The starting design was a 77-residue minibinder directed against pyocin activator protein PrtN, a phage-related bacterial protein. All the structures and binding outcomes described here were computed, and none was measured.

Target sequence: MNKTELMLLMKYESPIVPLEKICEAYFGCSKNTAKQKAKSGTLPVPAFRLGKSQKLPWMINIQDLASFIEKNSSEAKREWVGTISQ

Starting binder sequence: SVLEAWRSALLRMAEFLKQLAKEIKNKEQARRVAEMAEEIAEEAKGSEDPEEIRKLMRRLFRIIRENFPEFEDVENQ

The binder lay against the target's N-terminal helix and the loops on either side. From binder helix 1, Arg12, Met13 and Phe16 gathered around target Met1, with Arg12 forming a salt bridge to Glu5, while Trp6 rested on target Ser14 and Pro15, and Val2 on Leu50. From binder helix 3, Phe61, Ile64 and Arg65 covered target Met10.

The binder's C-terminal loop ran along the same target helix. Its Glu70 paired with target Lys3, its Phe71 and Val74 lay on the nonpolar face around Met7 and Met10, its Asn76 hydrogen-bonded to Glu13, and its Gln77 made a backbone hydrogen bond with Lys11. Each mutant was built from the best design so far, the incumbent, and compared with it. All mutations were in the binder.

With Leu20Phe, in helix 1, computed binding went down sharply. The leucine had only grazed target Lys3 and Leu6. The phenylalanine settled against Lys3, but farther away binder Val74 lost contact with target Met10, and binder Asn76 no longer packed against Glu13. A rigid ring at this edge of the interface may have disturbed the seating of the C-terminal loop. The starting design remained the incumbent.

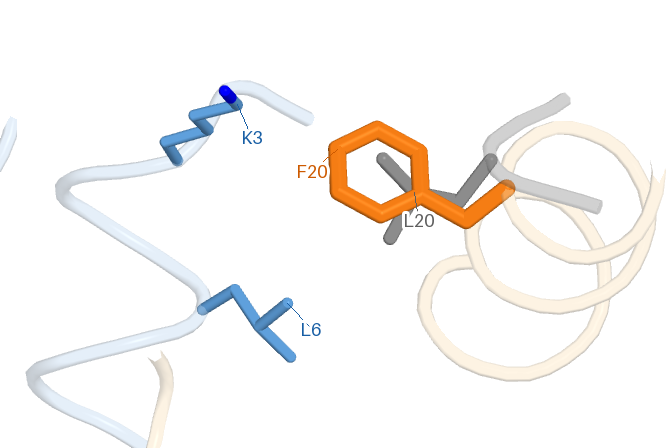
Leu20Phe beside target Lys3 and Leu6, with the old side chain in gray, the new one in orange and target residues in blue. Each close-up shows one of several predicted models, with close polar atoms joined by dashes; some don't hold up in repeat predictions, and the text doesn't count them.

The double mutant Trp6Phe and Phe16Leu, both in helix 1, ranked level with the incumbent. At position 6, the smaller aromatic ring still covered target Ser14 and Pro15. At position 16, phenylalanine had spanned target Met1, Asn2, Lys3 and Leu6, whereas leucine reached only Met1 and Leu6. An unchanged result could mean either that both mutations were harmless or that their effects canceled. Neither was kept.

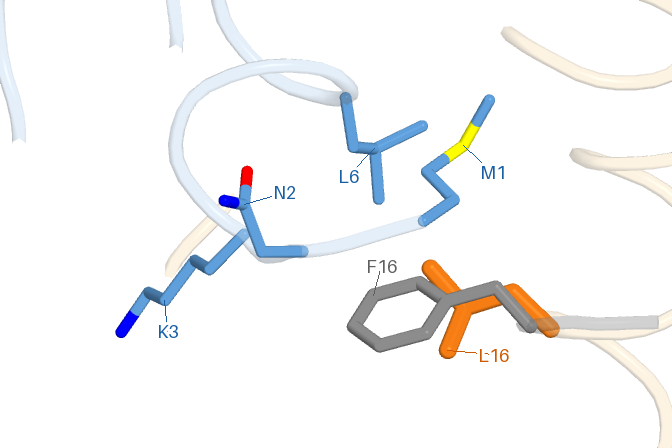
Phe16Leu from the double mutant, with target Met1, Asn2, Lys3 and Leu6.

Phe16Leu alone gave a far poorer predicted binder and was discarded. Leucine again fell short of target Asn2 and Lys3, and a new contact between binder Ala5 and target Pro15 did not make up the difference. The broad face of phenylalanine probably covered the start of the target helix in a way that a branched side chain could not. The comparison also suggested that Trp6Phe had offset this loss in the double mutant.

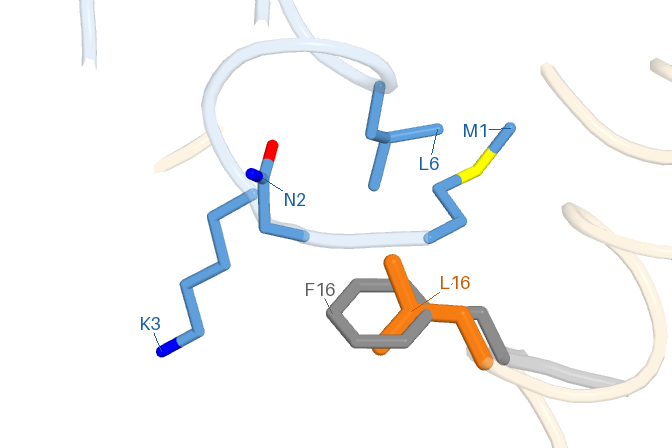
Phe16Leu as a single mutation, with target Met1, Asn2, Lys3 and Leu6.

Val2Ala together with Phe16Arg, again in helix 1, was computed to be unfavorable. Alanine no longer reached target Leu50, and arginine merely brushed Met1 and Leu6. Binder Glu70 also lost its salt bridge to target Lys3, although binder Ala9 gained a contact with Pro15 and Arg65 a hydrogen bond to the backbone of Met10. A positive charge near Lys3 was plausibly a poor substitute for a ring, but the blame could not be divided between the mutations. Both were dropped.

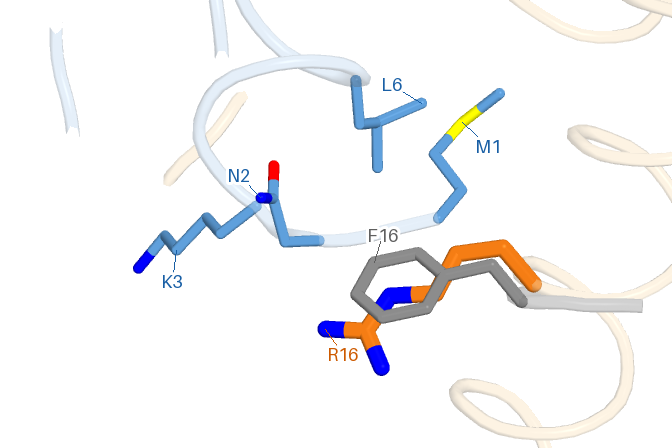
Phe16Arg with target Met1, Asn2, Lys3 and Leu6.

Asn76Pro, in the C-terminal loop, was predicted to be advantageous. Asparagine had both packed against target Glu13 and hydrogen-bonded to it, and proline kept only the packing. Elsewhere, binder Glu70 now lay against target Lys3 in addition to forming its salt bridge. Because proline restricts the backbone, it may have steadied the loop in a useful shape, which can be worth more than an exposed hydrogen bond. This mutant became the incumbent.

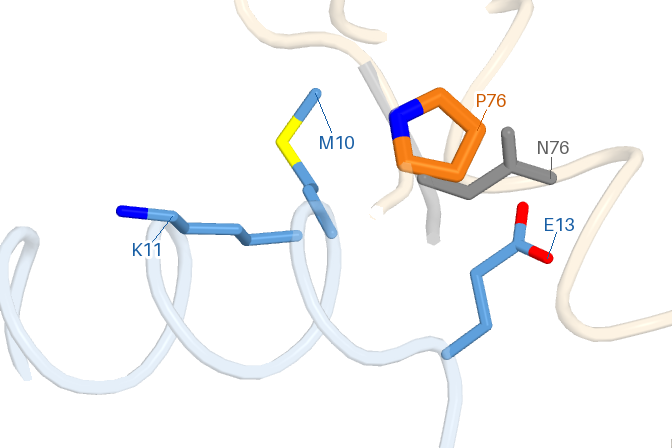
Asn76Pro with target Met10, Lys11 and Glu13.

Phe16Ala ranked worse than the new incumbent and was set aside. The remaining methyl group made only glancing contact with target Met1, leaving Asn2, Lys3 and Leu6 out of reach. This again pointed to a need for the ring's coverage. The penalty was milder than for leucine, however, a difference that the contacts did not explain and that was seen on a different incumbent.

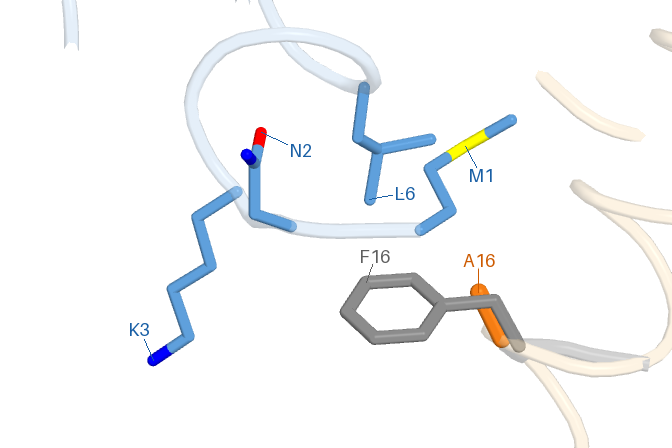
Phe16Ala with target Met1, Asn2, Lys3 and Leu6.

Arg65Phe, in helix 3, was predicted to be severely damaging. Phenylalanine packed on target Met10 just as arginine had, and binder Val74 picked up a contact with Lys11. Binder Glu70, however, lost both its packing and its salt bridge with target Lys3. A ring can look like a natural partner for methionine, but here it may have displaced the nearby loop where the flexible arginine had left it undisturbed. Arg65 stayed.

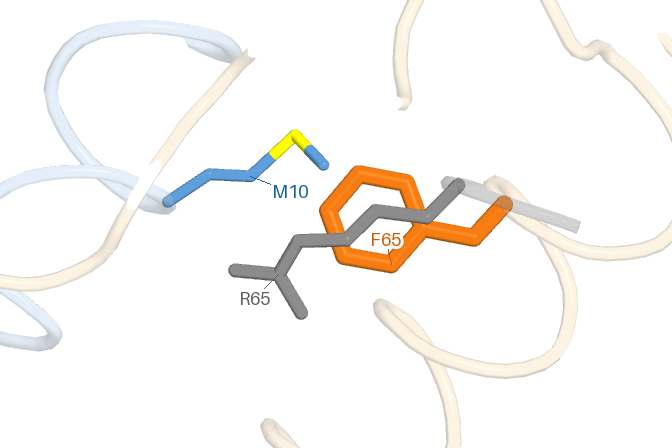
Arg65Phe with target Met10.

When Glu70Arg reversed a charge in the C-terminal loop, computed binding fell steeply. Glutamate had lain against target Lys3 and paired with its positive charge, whereas arginine found no lasting partner on the target. Binder Phe16 lost its contact with Lys3 as well. The likely cause was the exchange of attraction for repulsion at that lysine, and the mutation was rejected.

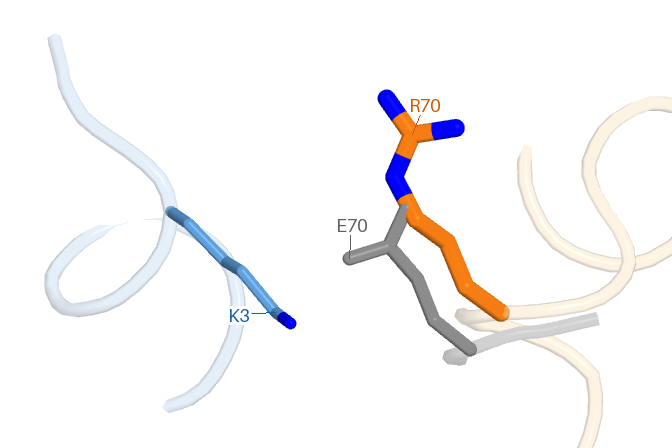
Glu70Arg with target Lys3.

Arg12Leu, in helix 1, produced a poorer predicted binder. Arginine had served two purposes, laying its aliphatic stem on target Met1 and offering its charged tip to Glu5. Leucine could not form the salt bridge and scarcely reached Met1, so greater hydrophobicity brought less packing. Binder Met57 gained a contact with target Glu13, but the length and charge of arginine appeared to matter more, and it was retained.

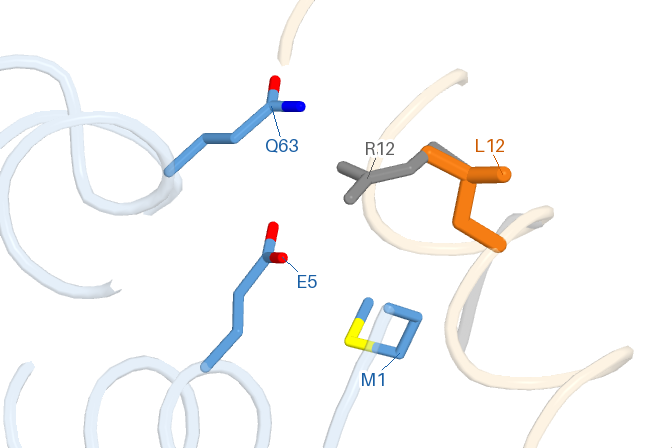
Arg12Leu with target Met1, Glu5 and Gln63.

The loop mutation Phe71Met ranked far worse and was not adopted. Phenylalanine had stretched across target Lys3, Leu6, Met7 and Met10, while methionine held on to Lys3 alone. Binder Phe16 and Glu70 both came away from Lys3, breaking the salt bridge, although binder Ala9 now met target Leu9. The ring seemed to anchor the loop on the nonpolar face of the target helix, and so to position its neighbors too.

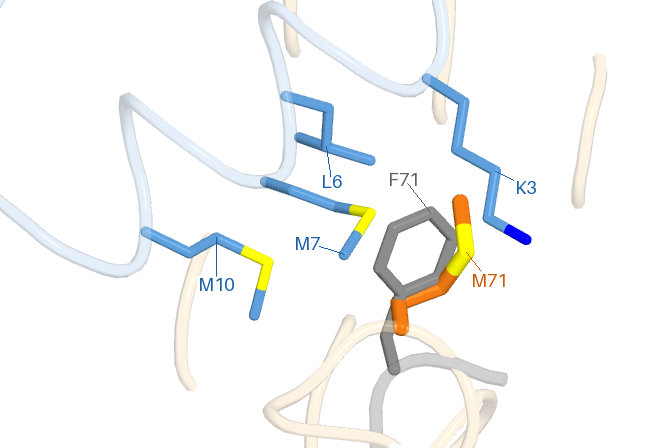
Phe71Met with target Lys3, Leu6, Met7 and Met10.

Combining Phe16His in helix 1 with Pro76Tyr in the loop was computed to be strongly unfavorable. Histidine packed on target Met1 and hydrogen-bonded to its backbone, but gave up Asn2, Lys3 and Leu6. Tyrosine lost the contact that proline had made with Glu13 and formed no stable replacement. Binder Glu70 also separated from target Lys3, and Val74 from Met7. Either the more polar ring or the loss of proline's restraint could have been responsible, and the incumbent stood.

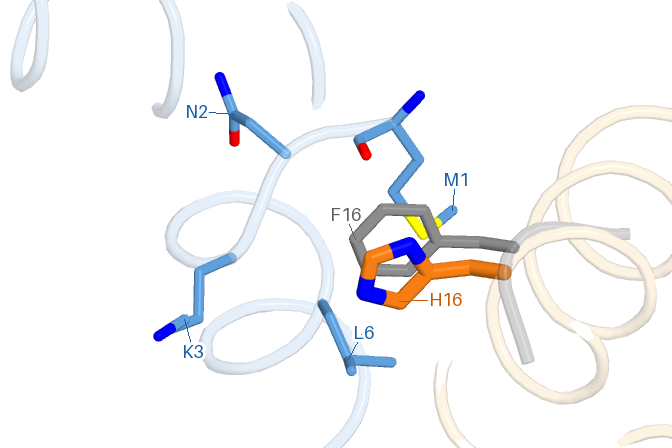
Phe16His with target Met1, Asn2, Lys3 and Leu6.

Arg58Met in helix 3, paired with Glu70Asp in the loop, gave a much poorer predicted binder. Methionine packed against target Glu13, which arginine had only skimmed, while binder Trp6 lost a contact it had been making there. Aspartate kept the negative charge but no longer engaged target Lys3. Being one methylene shorter than glutamate, it may have lacked the reach, although the removal of a positive charge near Glu13 could also have contributed. Neither mutation was carried forward.

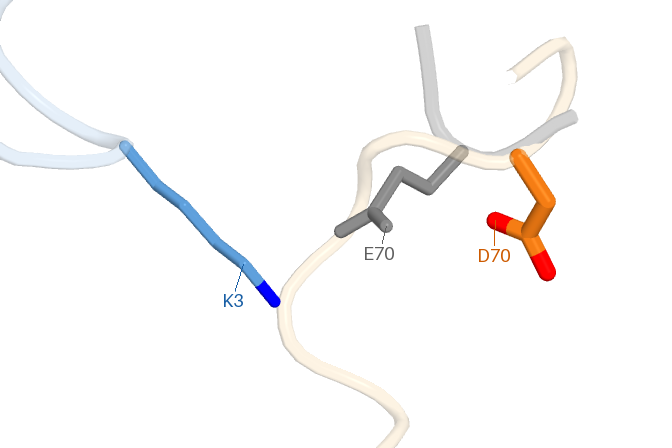
Glu70Asp with target Lys3.

Phe61Ala, in helix 3, was predicted to be tolerated, with no appreciable change. The ring had covered target Leu9, Met10 and Glu13, and alanine touched only Met10. Other binder residues made new contacts, Met13 with target Met10, Met57 with Leu9, and Arg54 with the backbone of Glu13. Meanwhile binder Arg12, Arg65 and Glu70 lost their packing on Met1, Met10 and Lys3, respectively. This repacking may explain why so large a side chain could be spared. With no gain, Phe61 stayed.

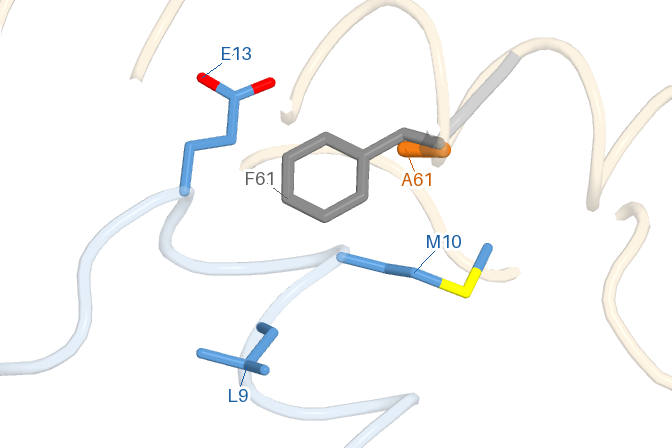
Phe61Ala with target Leu9, Met10 and Glu13.

Ile64Val, also in helix 3, left computed binding essentially unchanged. Valine packed on target Leu6 and Met10 as isoleucine had, suggesting that the shorter branched side chain supplied enough nonpolar surface. The incumbent kept its isoleucine.

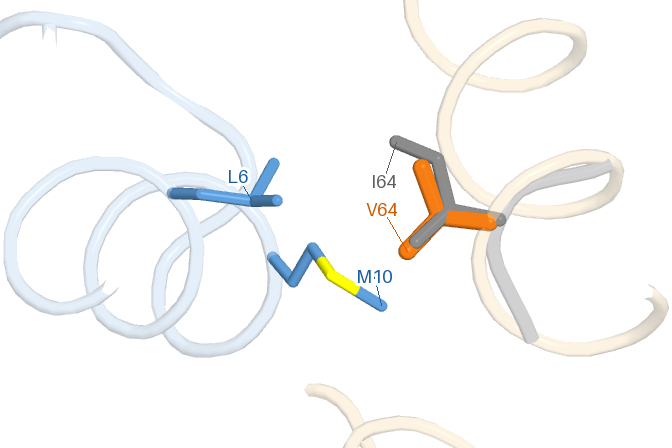
Ile64Val with target Leu6 and Met10.

The combination of Ile64Asn and Phe71Met ranked far worse and was discarded. The original side chains had both rested on target Leu6 and Met10, but the mutant could not be placed on the target with confidence, so no new contacts could be described. A polar amide would be expected to suit that patch poorly. Since Phe71Met had already been predicted to be very damaging alone, the cost of asparagine remained unknown.

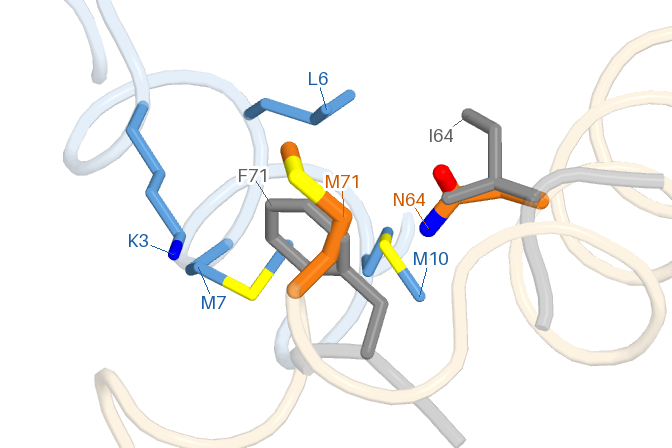
Ile64Asn and Phe71Met with target Lys3, Leu6, Met7 and Met10.

With Trp6Phe in helix 1 and Ser47Ala in a connecting loop, computed binding went up. Phenylalanine kept the contacts with target Ser14 and Pro15 but withdrew from Glu13. Binder Met57 now packed on that glutamate, and Arg54 hydrogen-bonded to its backbone, so the smaller ring may have made room for helix 3. Position 47 had no steady contact with the target as either serine or alanine. The earlier pairing with Phe16Leu hinted that Trp6Phe was helpful, but an indirect contribution from Ser47Ala could not be excluded. Both mutations entered the incumbent.

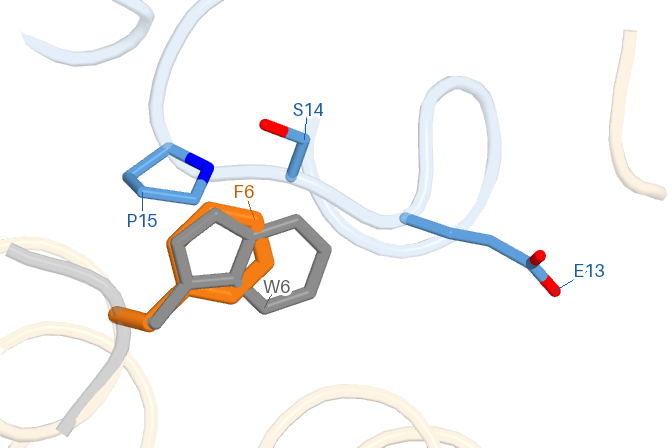
Trp6Phe with target Glu13, Ser14 and Pro15.

Leu20Met in helix 1, together with Arg54Met in helix 3, ranked about the same as this incumbent. Met20 packed on target Leu6, which leucine had only grazed, perhaps because a flexible chain could adapt where phenylalanine could not. Met54 gave up arginine's hydrogen bond to the backbone of target Glu13 and made only slight contact there. A gain may have balanced a loss, or both may have mattered little. Neither mutation was kept.

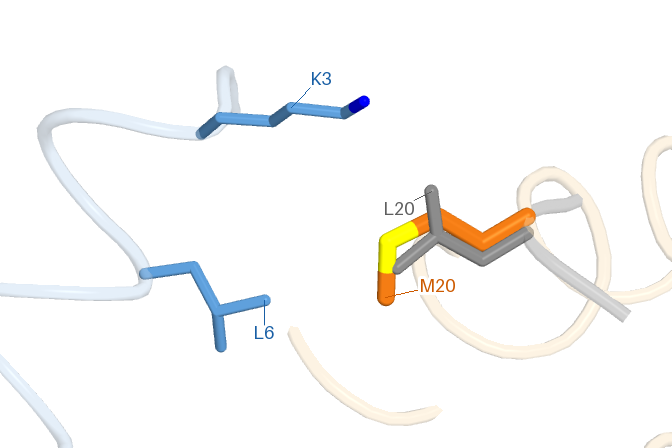
Leu20Met with target Lys3 and Leu6.

The best design overall therefore carried Trp6Phe, Ser47Ala and Asn76Pro. It was a far better predicted binder than the starting design, and its interface was modelled with confidence.

Final binder sequence: SVLEAFRSALLRMAEFLKQLAKEIKNKEQARRVAEMAEEIAEEAKGAEDPEEIRKLMRRLFRIIRENFPEFEDVEPQ

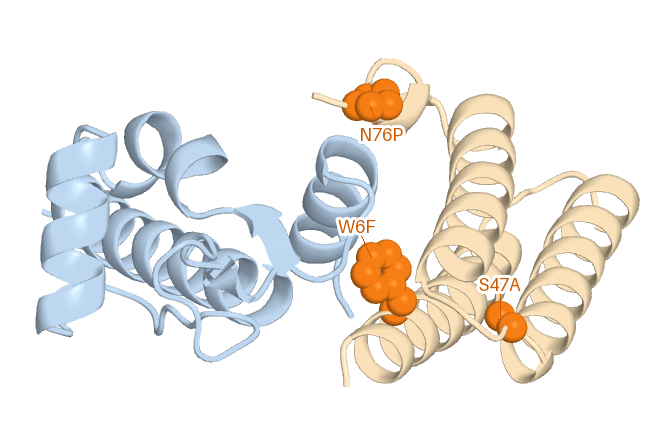
The final complex, with the target in pale blue, the binder in pale orange and the side chains that differ from the start as orange spheres.

Taken together, the predictions favored a binder that covered the nonpolar face of the target's N-terminal helix and met the charges along its edges. Phenylalanine was preferred at binder position 16, over target Met1 to Leu6, and at position 71, over Lys3, Leu6 and Met10. Glutamate at 70 suited target Lys3, arginine at 12 suited Met1 and Glu5, and arginine was preferred to phenylalanine at 65, beside Met10. Proline was favored at 76, next to Glu13, and phenylalanine at 6, accompanied by Ala47, served Ser14 and Pro15. There was more freedom at 61, which accepted alanine, and at 64, which accepted valine.

The predictions argued against replacing the rings at 16 and 71 with smaller or more flexible side chains, adding rings at 20 or 65, and removing the charge at 12. They also disfavored reversing the charge at 70 and, less certainly, shortening that side chain. Many of the poorest predicted binders had lost the salt bridge between binder Glu70 and target Lys3, even when the mutations lay elsewhere, so the favored designs were those that kept the C-terminal loop seated along the target helix.